# Questions to a Three-Helix Binder on a VRR-NUC Domain

Our target is a VRR-NUC domain-containing protein from Methylorubrum, a member of a family associated with nucleases. Our binder is a minibinder of 65 residues. Please keep in mind that everything here, structures and outcomes alike, is computed by a structural model: likely, but not verified by any measurement.

Target sequence: MTKPFRLTAPRQSPEANIQRAILAYLGRTLPHGFLIHHSPNGGMSKGENGRNRGLGTKPGWPDLQIVGRTADGEPFTAYLEVKAPRGQTSPEQIVIHDRLKECGYPVAVVRSITDAREAVRSWPVASRDAAIRTGGAA

Starting design: DEEEEEKQWEDLKILAAVEYLDEMEEEGEEPNPKTEKEFEEFLKELRKIFKENGWDEALERLLNA

Co-folded model of the target and the binder:
């Protein structure tokens, strides 16, 4: 049997669409030469997770790692955790986020482009966000 | 949701503005009255799609534009 909603509109998870929008914003706003890496931390079997831990994988690692240089040319890394509006930070995520912050890296939970924009504005990077004009649509 | 809808629209506006700046840079142009007028017209169309068809459809319009 073909799927009942099958051909009128694509099926999309709310979190996947939020992440797509955030990635599009970051890719267009961050300076040239920046890398945005998505860590596939979910959806693994229990056996696969056990093997991965033996190889050094850390549960709770943030969804996105941003790598580039500051406006002054120094190495820069930051992390973003993408959440649906009601998503909660797990205990494992809290531990890893705290350790990354303790090392001096920015870590932010983002649920929208507006959240991502606030994070980028807090970073010492020469983003294109300051040039953004949204116009006065009525 | 009226408050959630306003937050979603603000997100769409930010993304559209970033795309507009990216297009200007790619063409080697600065924003000017003509391109700003075209951008405002695009925002009006995008808001109509968002109000009539929802977030997912408006986002697809931006990402596939």
């Amino acid at each position: 049997m073909t799927k009942p909603f099958r051909l009128t509109a694509p099926r999309q998870s709310p979190e996947a669409n939020i992440q797509r929008a955030i990635l599009a914003y970051l890719g267009r706003t961050l300076p040239h030469g920046f890398l945005i890496h998505h860590s596939p931390n979910g959806g693994m079997s229990k056996g696969e997770n056990g093997r991965n831990r033996g190889l050094g994988t850390k549960p709770g690692w943030p969804d996105l790692q941003i790598v580039g240089r500051t406006a002054d040319g120094e190495p820069f890394t930051a992390y973003l955790e993408v959440k649906a509006p009601r998503g909660q930070t797990s205990p494992e995520q809290i531990v890893i986020h705290d350790r990354l912050k303790e090392c001096g890296y920015p870590v932010a939970v983002v649920r929208s482009i507006t959240d991502a924009r606030e994070a980028v504005r807090s970073w010492p990077v020469a983003s294109r966000d300051a040039a953004i004009r949204t116009g006065g649509a009525a | 949701d009226e408050e959630e809808e306003e937050k979603q629209w603000e997100d769409l506006k930010i993304l559209a503005a970033v795309e507009y700046l990216d297009e200007m840079e790619e063409e080697g142009e600065e924003p000017n009255p003509k391109t700003e007028k075209e951008f405002e017209e695009f925002l009006k169309e995008l808001r109509k799609i968002f109000k009539e068809n929802g977030w997912d459809e408006a986002l697809e319009r931006l990402l596939n534009a």

How does the starting design sit? Its helix 1 lies along the target's Tyr25 and Ile113. There the binder's Ile14, Leu15 and Val18 form a greasy strip, with Leu21 further along against the target's Ala131 and Ile132. At one end of the strip, the binder's Asp11 hydrogen-bonds to the target's Thr114 and to the backbone of Ile113 and Thr114. At the other, the binder's Asp22 and Glu25 form salt bridges with the target's Arg128. Helix 3 covers a second patch: the binder's Trp55 and Leu59 rest on the target's Ala21, Asp56 hydrogen-bonds to Asn17, and Glu60 pairs with Arg20. Helix 2 adds a salt bridge from Glu36 to the target's Arg133.

This design is our first template. Each trial is compared with the template of the moment, and a variant replaces it only if it is predicted to bind better.

## 1. Asp22→Glu

May I ask you to tell me whether the Asp22→Glu variant binds the target less or more avidly than the template?

Prediction: Equally avidly. The template stays as it is.

Position 22 is on helix 1. The binder's Asp22 pairs with the target's Arg128, whereas Glu22 pairs with Arg28 and lies against it. The acid is one carbon longer but carries the same charge, so one arginine partner probably stands in for another.

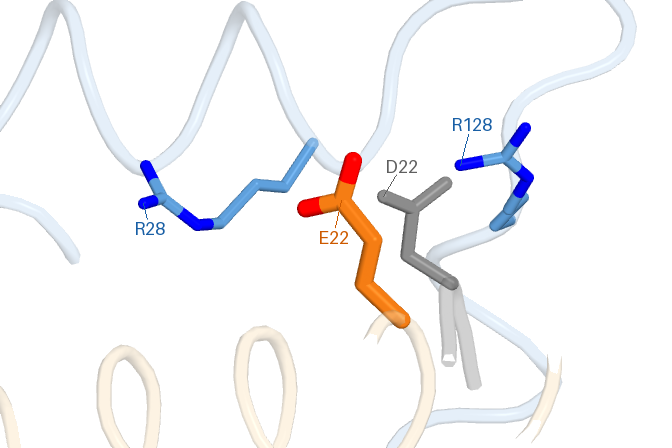
Asp22→Glu on the binder, old side chain in gray and new one in orange, with target residues Arg28 and Arg128 in blue. Here and below, any dashes link polar atoms that lie close in one sampled model; the text goes by what most predictions agree on, which may be fewer bonds.

## 2. Leu21→Ile + Glu60→Gln + Leu63→Trp

Forgive my phrasing, but I want to ask: after Leu21→Ile + Glu60→Gln + Leu63→Trp, does the binding go down?

Prediction: No, it stays level. The template is kept.

The binder shifts on the target. On helix 1, residue 21 exchanges the target's Ala131 and Ile132 for Arg28. On helix 3, Gln60 gives up the salt bridge with Arg20 and rests on Arg11, while Trp63 spreads over Asn17, Arg20 and Ala21, where Leu63 touched only Arg20. Elsewhere, the binder's Leu15 gains Ala21 but loses Ala24 and Tyr25, Val18 loses Ile132, and Glu25 gains a salt bridge with Arg28. Perhaps the broad aromatic surface of Trp63 offsets what is lost, but the trial cannot separate the three.

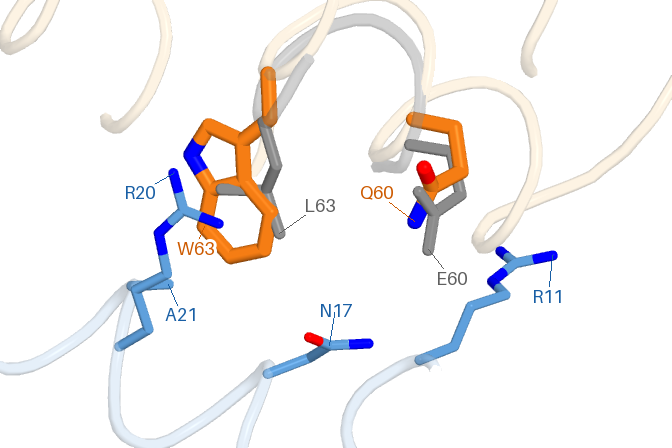
Leu63→Trp and Glu60→Gln on the binder, the old binder laid onto the new pose, with target residues Arg11, Asn17, Arg20 and Ala21.

## 3. Asp11→Ser + Val18→Phe + Asp56→Asn

Say we engineer Asp11→Ser + Val18→Phe + Asp56→Asn into the binder. Gain, loss, or no real change in binding?

Prediction: Loss, and a large one. The template stands.

The model finds no dependable placement for this variant, so its new contacts cannot be read. What was at stake is clear: Asp11's hydrogen bonds around the target's Ile113 and Thr114, Val18's packing on Tyr25, Arg28 and Ile132, and Asp56's hydrogen bond to Asn17. Phe is much bulkier than Val and may not fit that space, but the share of each substitution is unknown.

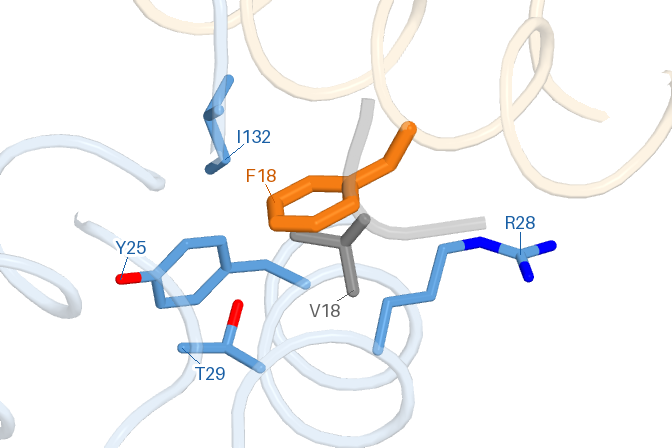
Val18→Phe on the binder, with target residues Tyr25, Arg28, Thr29 and Ile132.

## 4. Asp11→Asn

Is binding gained or reduced with Asp11→Asn?

Prediction: Reduced, plainly. The template does not change.

Here a single substitution stands alone. The binder's Asp11, on helix 1, packs on the target's Ser112 and Ile113 and hydrogen-bonds to Thr114 and to the backbone of Ile113 and Thr114. With Asn11 the pose is no longer trustworthy. Asn is almost the same size but neutral, so the negative charge itself seems to matter.

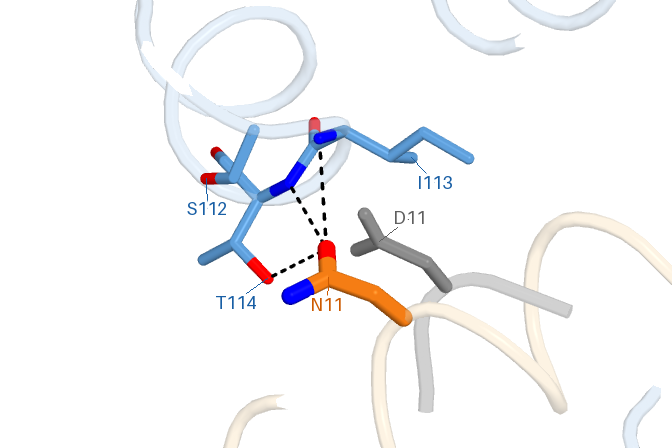
Asp11→Asn on the binder, with target residues Ser112, Ile113 and Thr114.

## 5. Glu19→Asp + Leu21→Thr + Glu60→Arg

Does Glu19→Asp + Leu21→Thr + Glu60→Arg make this binder stickier to the target?

Prediction: No, less sticky. The template is retained.

Again the new pose is too uncertain to read. In the template, Glu19 merely grazes the target's Arg28, Leu21 packs on Ala131 and Ile132, and Glu60 holds Arg20 by a salt bridge. Arg60 would set positive charge against positive charge, a likely penalty, though the other two changes may share the blame.

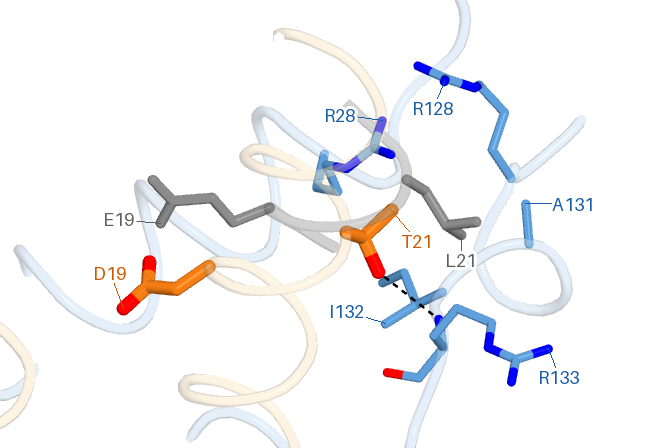
Leu21→Thr and Glu19→Asp on the binder, with target residues Arg28, Arg128, Ala131, Ile132 and Arg133.

## 6. Lys13→Glu + Glu25→Asp + Leu62→Ile

If the binder carried Lys13→Glu + Glu25→Asp + Leu62→Ile, would its binding to the target get stronger?

Prediction: Yes, it would get stronger. All three substitutions are carried forward in a new template.

On helix 1, Lys13 packed on the target's Thr134; Glu13 instead hydrogen-bonds to the backbone of Gly135. Asp25 keeps the salt bridge with Arg128 but drops the hydrogen bond to His32. Residue 62, on helix 3, has no lasting target contact before or after. The binder's Trp55 now also packs on Asn17. Asp25 retains the charge that Arg128 calls for, but these contacts do not show which substitution brings the gain.

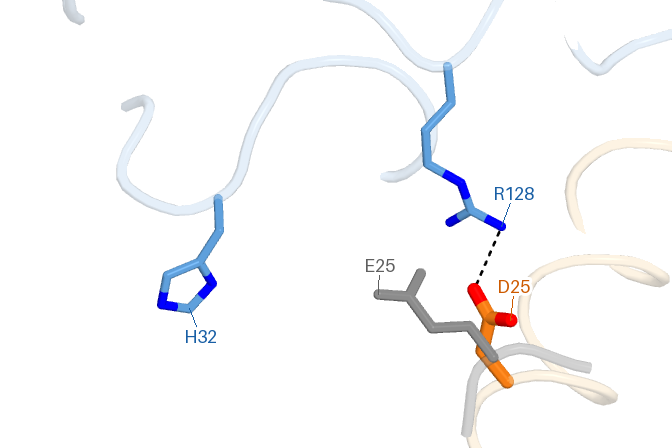
Glu25→Asp on the binder, with target residues His32 and Arg128.

## 7. Ile14→Glu + Asp56→Tyr + Glu60→Tyr

May I ask whether the Ile14→Glu + Asp56→Tyr + Glu60→Tyr variant binds the target less or more avidly than the template?

Prediction: Less avidly, by a wide margin. The template holds.

No reliable pose emerges. The template's Ile14 sits in the greasy strip of helix 1, against the target's Tyr25 and Ile113, while on helix 3 Asp56 hydrogen-bonds to Asn17 and Glu60 pairs with Arg20. A charged Glu14 is probably a poor partner for that greasy surface, but the trial does not isolate it.

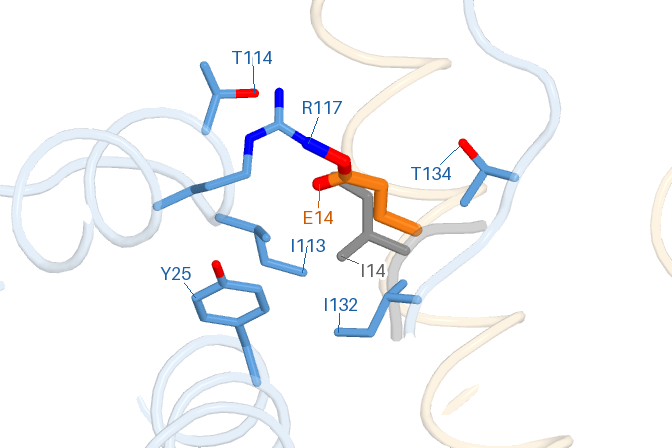
Ile14→Glu on the binder, with target residues Tyr25, Ile113, Thr114, Arg117, Ile132 and Thr134.

## 8. Asp11→Gln + Leu15→His + Ala17→Glu

Excuse my plain wording: after Asp11→Gln + Leu15→His + Ala17→Glu, is the binding to the target going down?

Prediction: Yes, it goes down, and far. The template remains.

Curiously, this pose can be read, and it contains new contacts. All three positions are on helix 1. Glu17 forms a salt bridge with the target's Arg133 and hydrogen bonds around Thr134, where Ala17 did little. But Gln11 loses Thr114, and His15 loses Ala24 and Tyr25. The binder shifts, and Glu19 loses its salt bridge with Arg28. A polar His15 probably suits the greasy pocket less well than Leu, and the new contacts do not make up the difference.

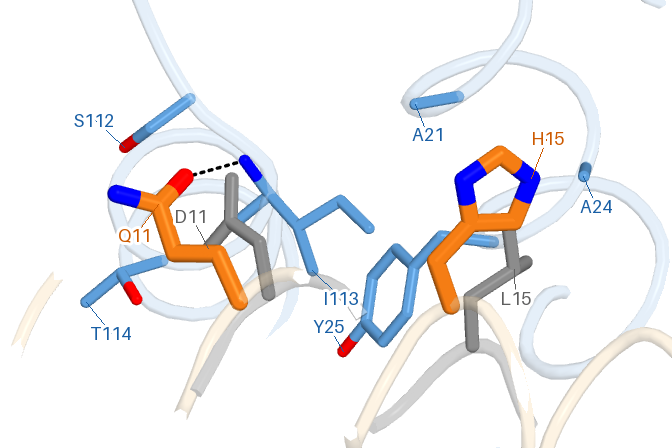
Asp11→Gln and Leu15→His on the binder, with target residues Ala21, Ala24, Tyr25, Ser112, Ile113 and Thr114.

## 9. Leu21→Asp + Asp25→Glu + Leu59→Glu

Suppose we build Leu21→Asp + Asp25→Glu + Leu59→Glu into the binder. Gain, loss, or no real change in binding?

Prediction: Loss, a large one. The template keeps its place.

The variant has no pose we can trust. Leu21 had packed on the target's Ala131 and Ile132, Asp25 had held Arg128, and Leu59, on helix 3, had lain on Asn17 and Ala21. Position 25 only returns to its original Glu. Putting charge where Leu21 and Leu59 bury greasy surface is the likelier trouble, though this remains an inference.

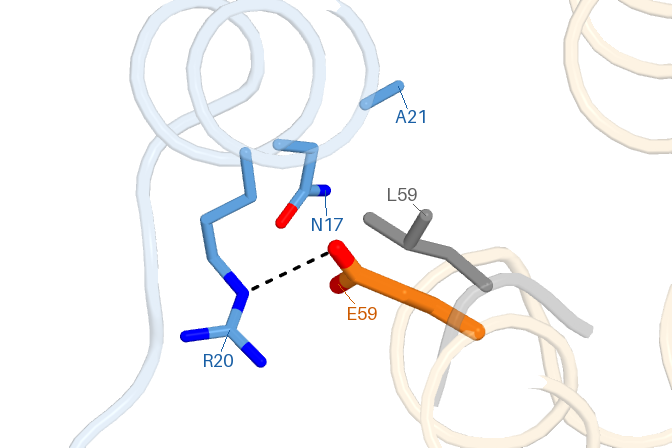
Leu59→Glu on the binder, with target residues Asn17, Arg20 and Ala21.

## 10. Asp11→Gln

Is binding gained or reduced with Asp11→Gln?

Prediction: Reduced, plainly. The template is unchanged.

Now Gln11 stands alone. It still packs on the target's Ser112 and Ile113 and still hydrogen-bonds to the backbone of Ile113, but its hydrogen bonds to Thr114 are gone. Far away on helix 3, the binder's Trp55 loses Asn17 and Ala21, while Glu36 gains a salt bridge with Arg133. Like Asn, Gln is neutral, which again suggests that the acid's charge counts here.

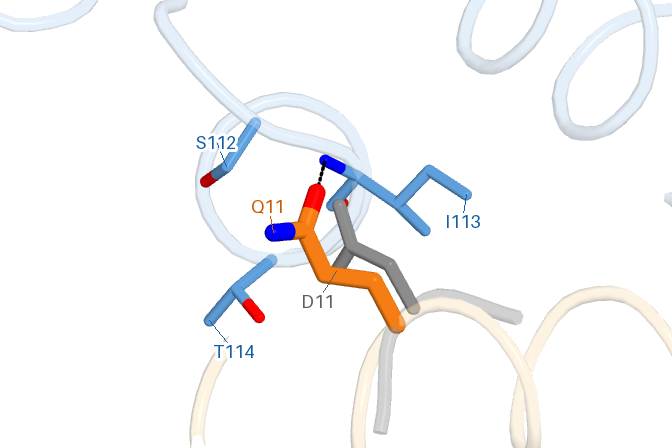
Asp11→Gln on the binder, with target residues Ser112, Ile113 and Thr114.

## 11. Glu10→Met + Ile14→Tyr + Leu15→Gln

Does Glu10→Met + Ile14→Tyr + Leu15→Gln make this binder stickier to the target?

Prediction: No, far less sticky. The template stays.

The model cannot settle on a pose. Glu10 had only brushed the target's Thr114, so little was at stake there. Ile14 had packed on Tyr25 and Ile113, and Leu15 on Ala21, Ala24, Tyr25 and Ile113. Gln15 would place a polar group in that greasy pocket, a plausible cause that is not separated from the bulk of Tyr14.

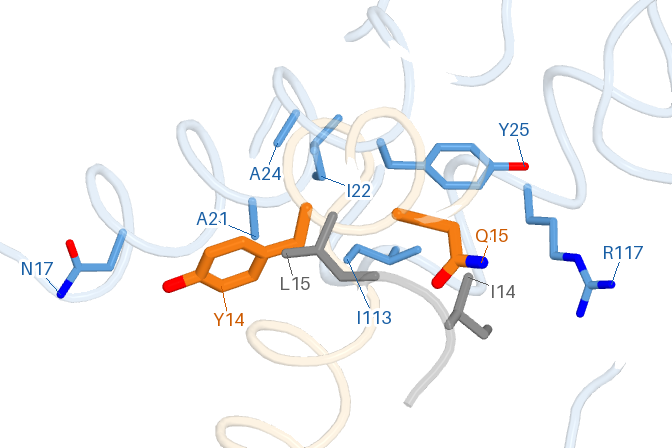
Ile14→Tyr and Leu15→Gln on the binder, the variant laid onto the earlier design's pose, with target residues Asn17, Ala21, Ile22, Ala24, Tyr25, Ile113 and Arg117.

## 12. Glu10→Lys + Ile14→His + Asp22→Trp

If the binder carried Glu10→Lys + Ile14→His + Asp22→Trp, would its binding to the target get stronger?

Prediction: Yes, it would get stronger. The three substitutions join the template.

His14 keeps the packing on the target's Tyr25, exchanges Ile113 for Arg117, and gains a hydrogen bond to Asp129. Trp22 gives up the salt bridge with Arg128 and lies on Arg28. Lys10 has no lasting contact. The binder shifts, and Val18 and Leu21 lose their packing on Ile132 and Ala131. An aromatic ring against a positive arginine is a favorable pairing, so Trp22 may help, but the three arrived together.

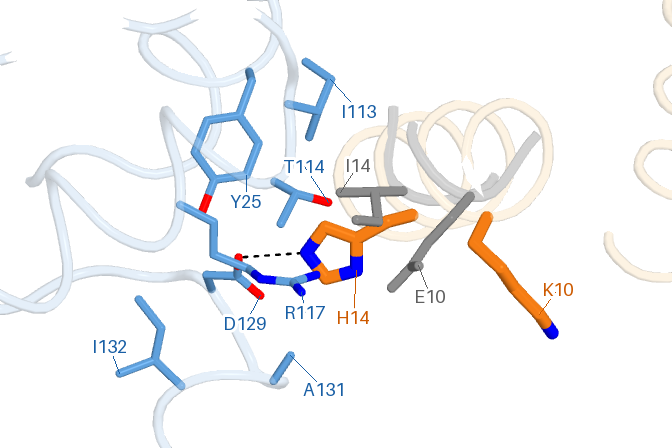
Ile14→His and Glu10→Lys on the binder, with target residues Tyr25, Ile113, Thr114, Arg117, Asp129, Ala131 and Ile132.

## 13. Leu59→Ile

Would you tell me whether the Leu59→Ile variant binds the target less or more avidly than the template?

Prediction: Less avidly, and by a wide margin. The template is kept.

Leu59, on helix 3, packs on the target's Asn17 and Ala21. Ile is just as greasy and has the same number of atoms, yet the pose is lost. Greasiness alone is evidently not enough in the model; the shape of the side chain probably matters too.

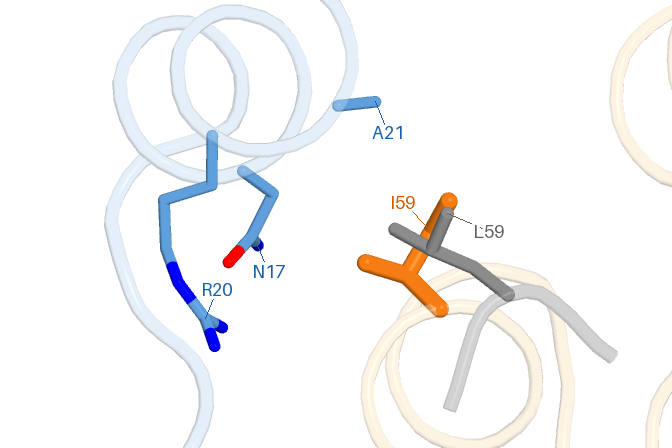
Leu59→Ile on the binder, with target residues Asn17, Arg20 and Ala21.

## 14. Asp11→Ser + Leu21→Ile + Leu63→Tyr

Pardon the simple question: after Asp11→Ser + Leu21→Ile + Leu63→Tyr, is the binding going down?

Prediction: Yes, it goes down, and a long way. The template stands.

The pose cannot be relied on. In the present template, Asp11 still hydrogen-bonds around the target's Ile113 and Thr114, Leu21 just skims Ala130, and Leu63 packs on Arg20. Ser11 is shorter and uncharged, which makes it a reasonable suspect, but no more than that.

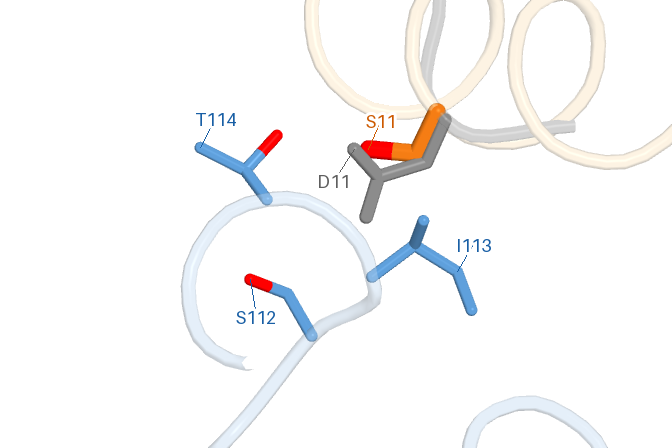
Asp11→Ser on the binder, the variant laid onto the earlier design's pose, with target residues Ser112, Ile113 and Thr114.

## 15. Glu19→Ser

Say we put Glu19→Ser into the binder. Gain, loss, or no real change in binding?

Prediction: Gain, a plain one. Ser19 is carried forward in the template.

On helix 1, Glu19 formed a salt bridge with the target's Arg28. Ser19 still touches Arg28, now through a hydrogen bond, while neighboring Val18 loses its packing there. On paper that looks like a poorer set of contacts, so they do not explain the gain. The substitution does stand alone, however, so the credit is its own.

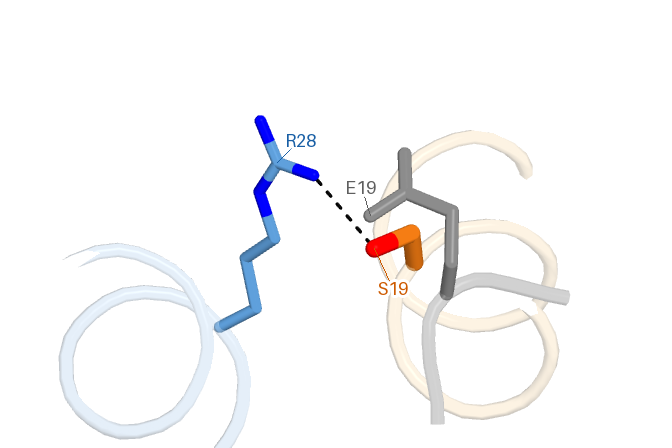
Glu19→Ser on the binder, with target residue Arg28.

## 16. Asp56→Glu + Glu60→Ala + Leu63→Met

Is binding gained or reduced with Asp56→Glu + Glu60→Ala + Leu63→Met?

Prediction: Reduced, plainly. The template does not move.

All three positions are on helix 3. Glu56 still packs on the target's Asn17 but loses the hydrogen bond. Ala60 cannot make the salt bridge with Arg20 and touches nothing lasting. Met63 leaves Arg20 for Ala24. In addition, the binder's Leu15 loses Ala21 and Leu59 loses Asn17. Removing the acid that faced Arg20 is a likely part of the cost, with the rest undivided.

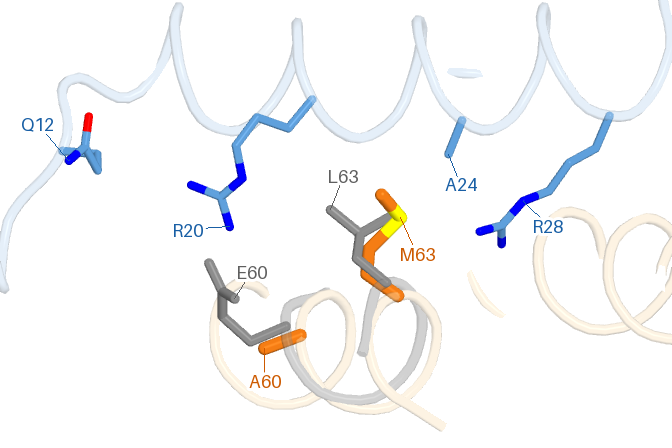
Leu63→Met and Glu60→Ala on the binder, with target residues Gln12, Arg20, Ala24 and Arg28.

## 17. Leu15→Phe + Glu60→Trp + Leu63→Asp

Does Leu15→Phe + Glu60→Trp + Leu63→Asp make this binder stickier to the target?

Prediction: No, far less sticky. The template remains.

No dependable pose comes out. Leu15 had packed on the target's Ala21, Ala24 and Tyr25, while Glu60 and Leu63 had both worked on Arg20. Phe15 is greasy but larger than Leu, and may be too big for its pocket; the trial leaves this open.

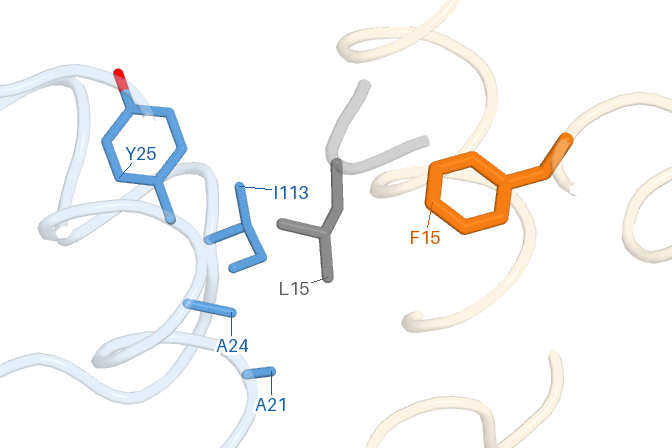
Leu15→Phe on the binder, the variant laid onto the earlier design's pose, with target residues Ala21, Ala24, Tyr25 and Ile113.

## 18. Asp11→Asn + Asn53→Leu + Leu63→Phe

If the binder carried Asp11→Asn + Asn53→Leu + Leu63→Phe, would its binding to the target get stronger?

Prediction: No, it would weaken instead, and greatly. The template is unchanged.

The pose is again unreadable. Asp11 had its hydrogen bonds around Ile113 and Thr114, Asn53 on helix 2 only grazed the target's Arg6, and Leu63 packed on Arg20. Asn11 already weakened predicted binding by itself in an earlier template, so the lost charge probably contributes here too.

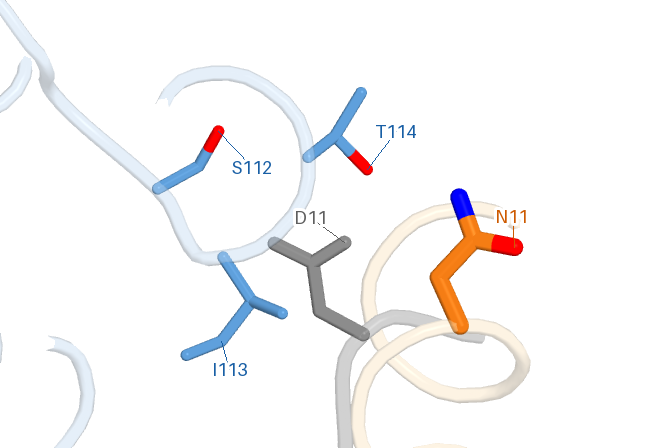
Asp11→Asn on the binder, the variant laid onto the earlier design's pose, with target residues Ser112, Ile113 and Thr114.

## The best design

The best design overall is the template formed with Glu19→Ser. It also carries Glu10→Lys, Lys13→Glu, Ile14→His, Asp22→Trp, Glu25→Asp and Leu62→Ile. It is predicted to bind far better than the starting design, in a pose the model holds with confidence.

Final design: DEEEEEKQWKDLEHLAAVSYLWEMDEEGEEPNPKTEKEFEEFLKELRKIFKENGWDEALERILNA

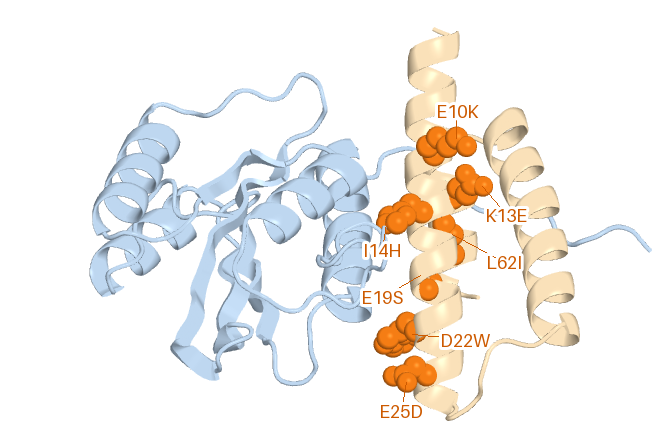
The whole final complex, target in pale blue and binder in pale orange, with the side chains that differ from the start as orange spheres.

## What does this target want from a binder?

On helix 1, the predictions favor an acid at position 11, and specifically Asp, facing the target's Ile113 and Thr114. Asn and Gln each weaken binding alone, and Ser appears only in losing combinations. Position 15 favors Leu against Ala21, Ala24 and Tyr25; His, Gln and Phe all fall in company, so the doubt remains. Position 14 accepts His, near Tyr25 and Asp129, within a winning set, whereas Glu and Tyr appear in losing ones.

Around the target's arginines, the predictions favor variety over acids everywhere: Ser19 and Trp22 on Arg28, with Asp25 on Arg128. Only Ser19 is proven alone, within the model.

On helix 3, keep Leu59 on Asn17 and Ala21, since even Ile is predicted to cost a great deal. Trp55 beside it was never varied. Asp56, bonded to Asn17, is best left alone, as every set that changes it loses. Glu60 suits Arg20, though Gln was tolerated in one set. Leu63 is a safe choice on Arg20; Trp held level once, in company.

What should be avoided? The predictions warn against a neutral residue at 11, charge in the greasy contacts, and trusting a new salt bridge to repay a lost core.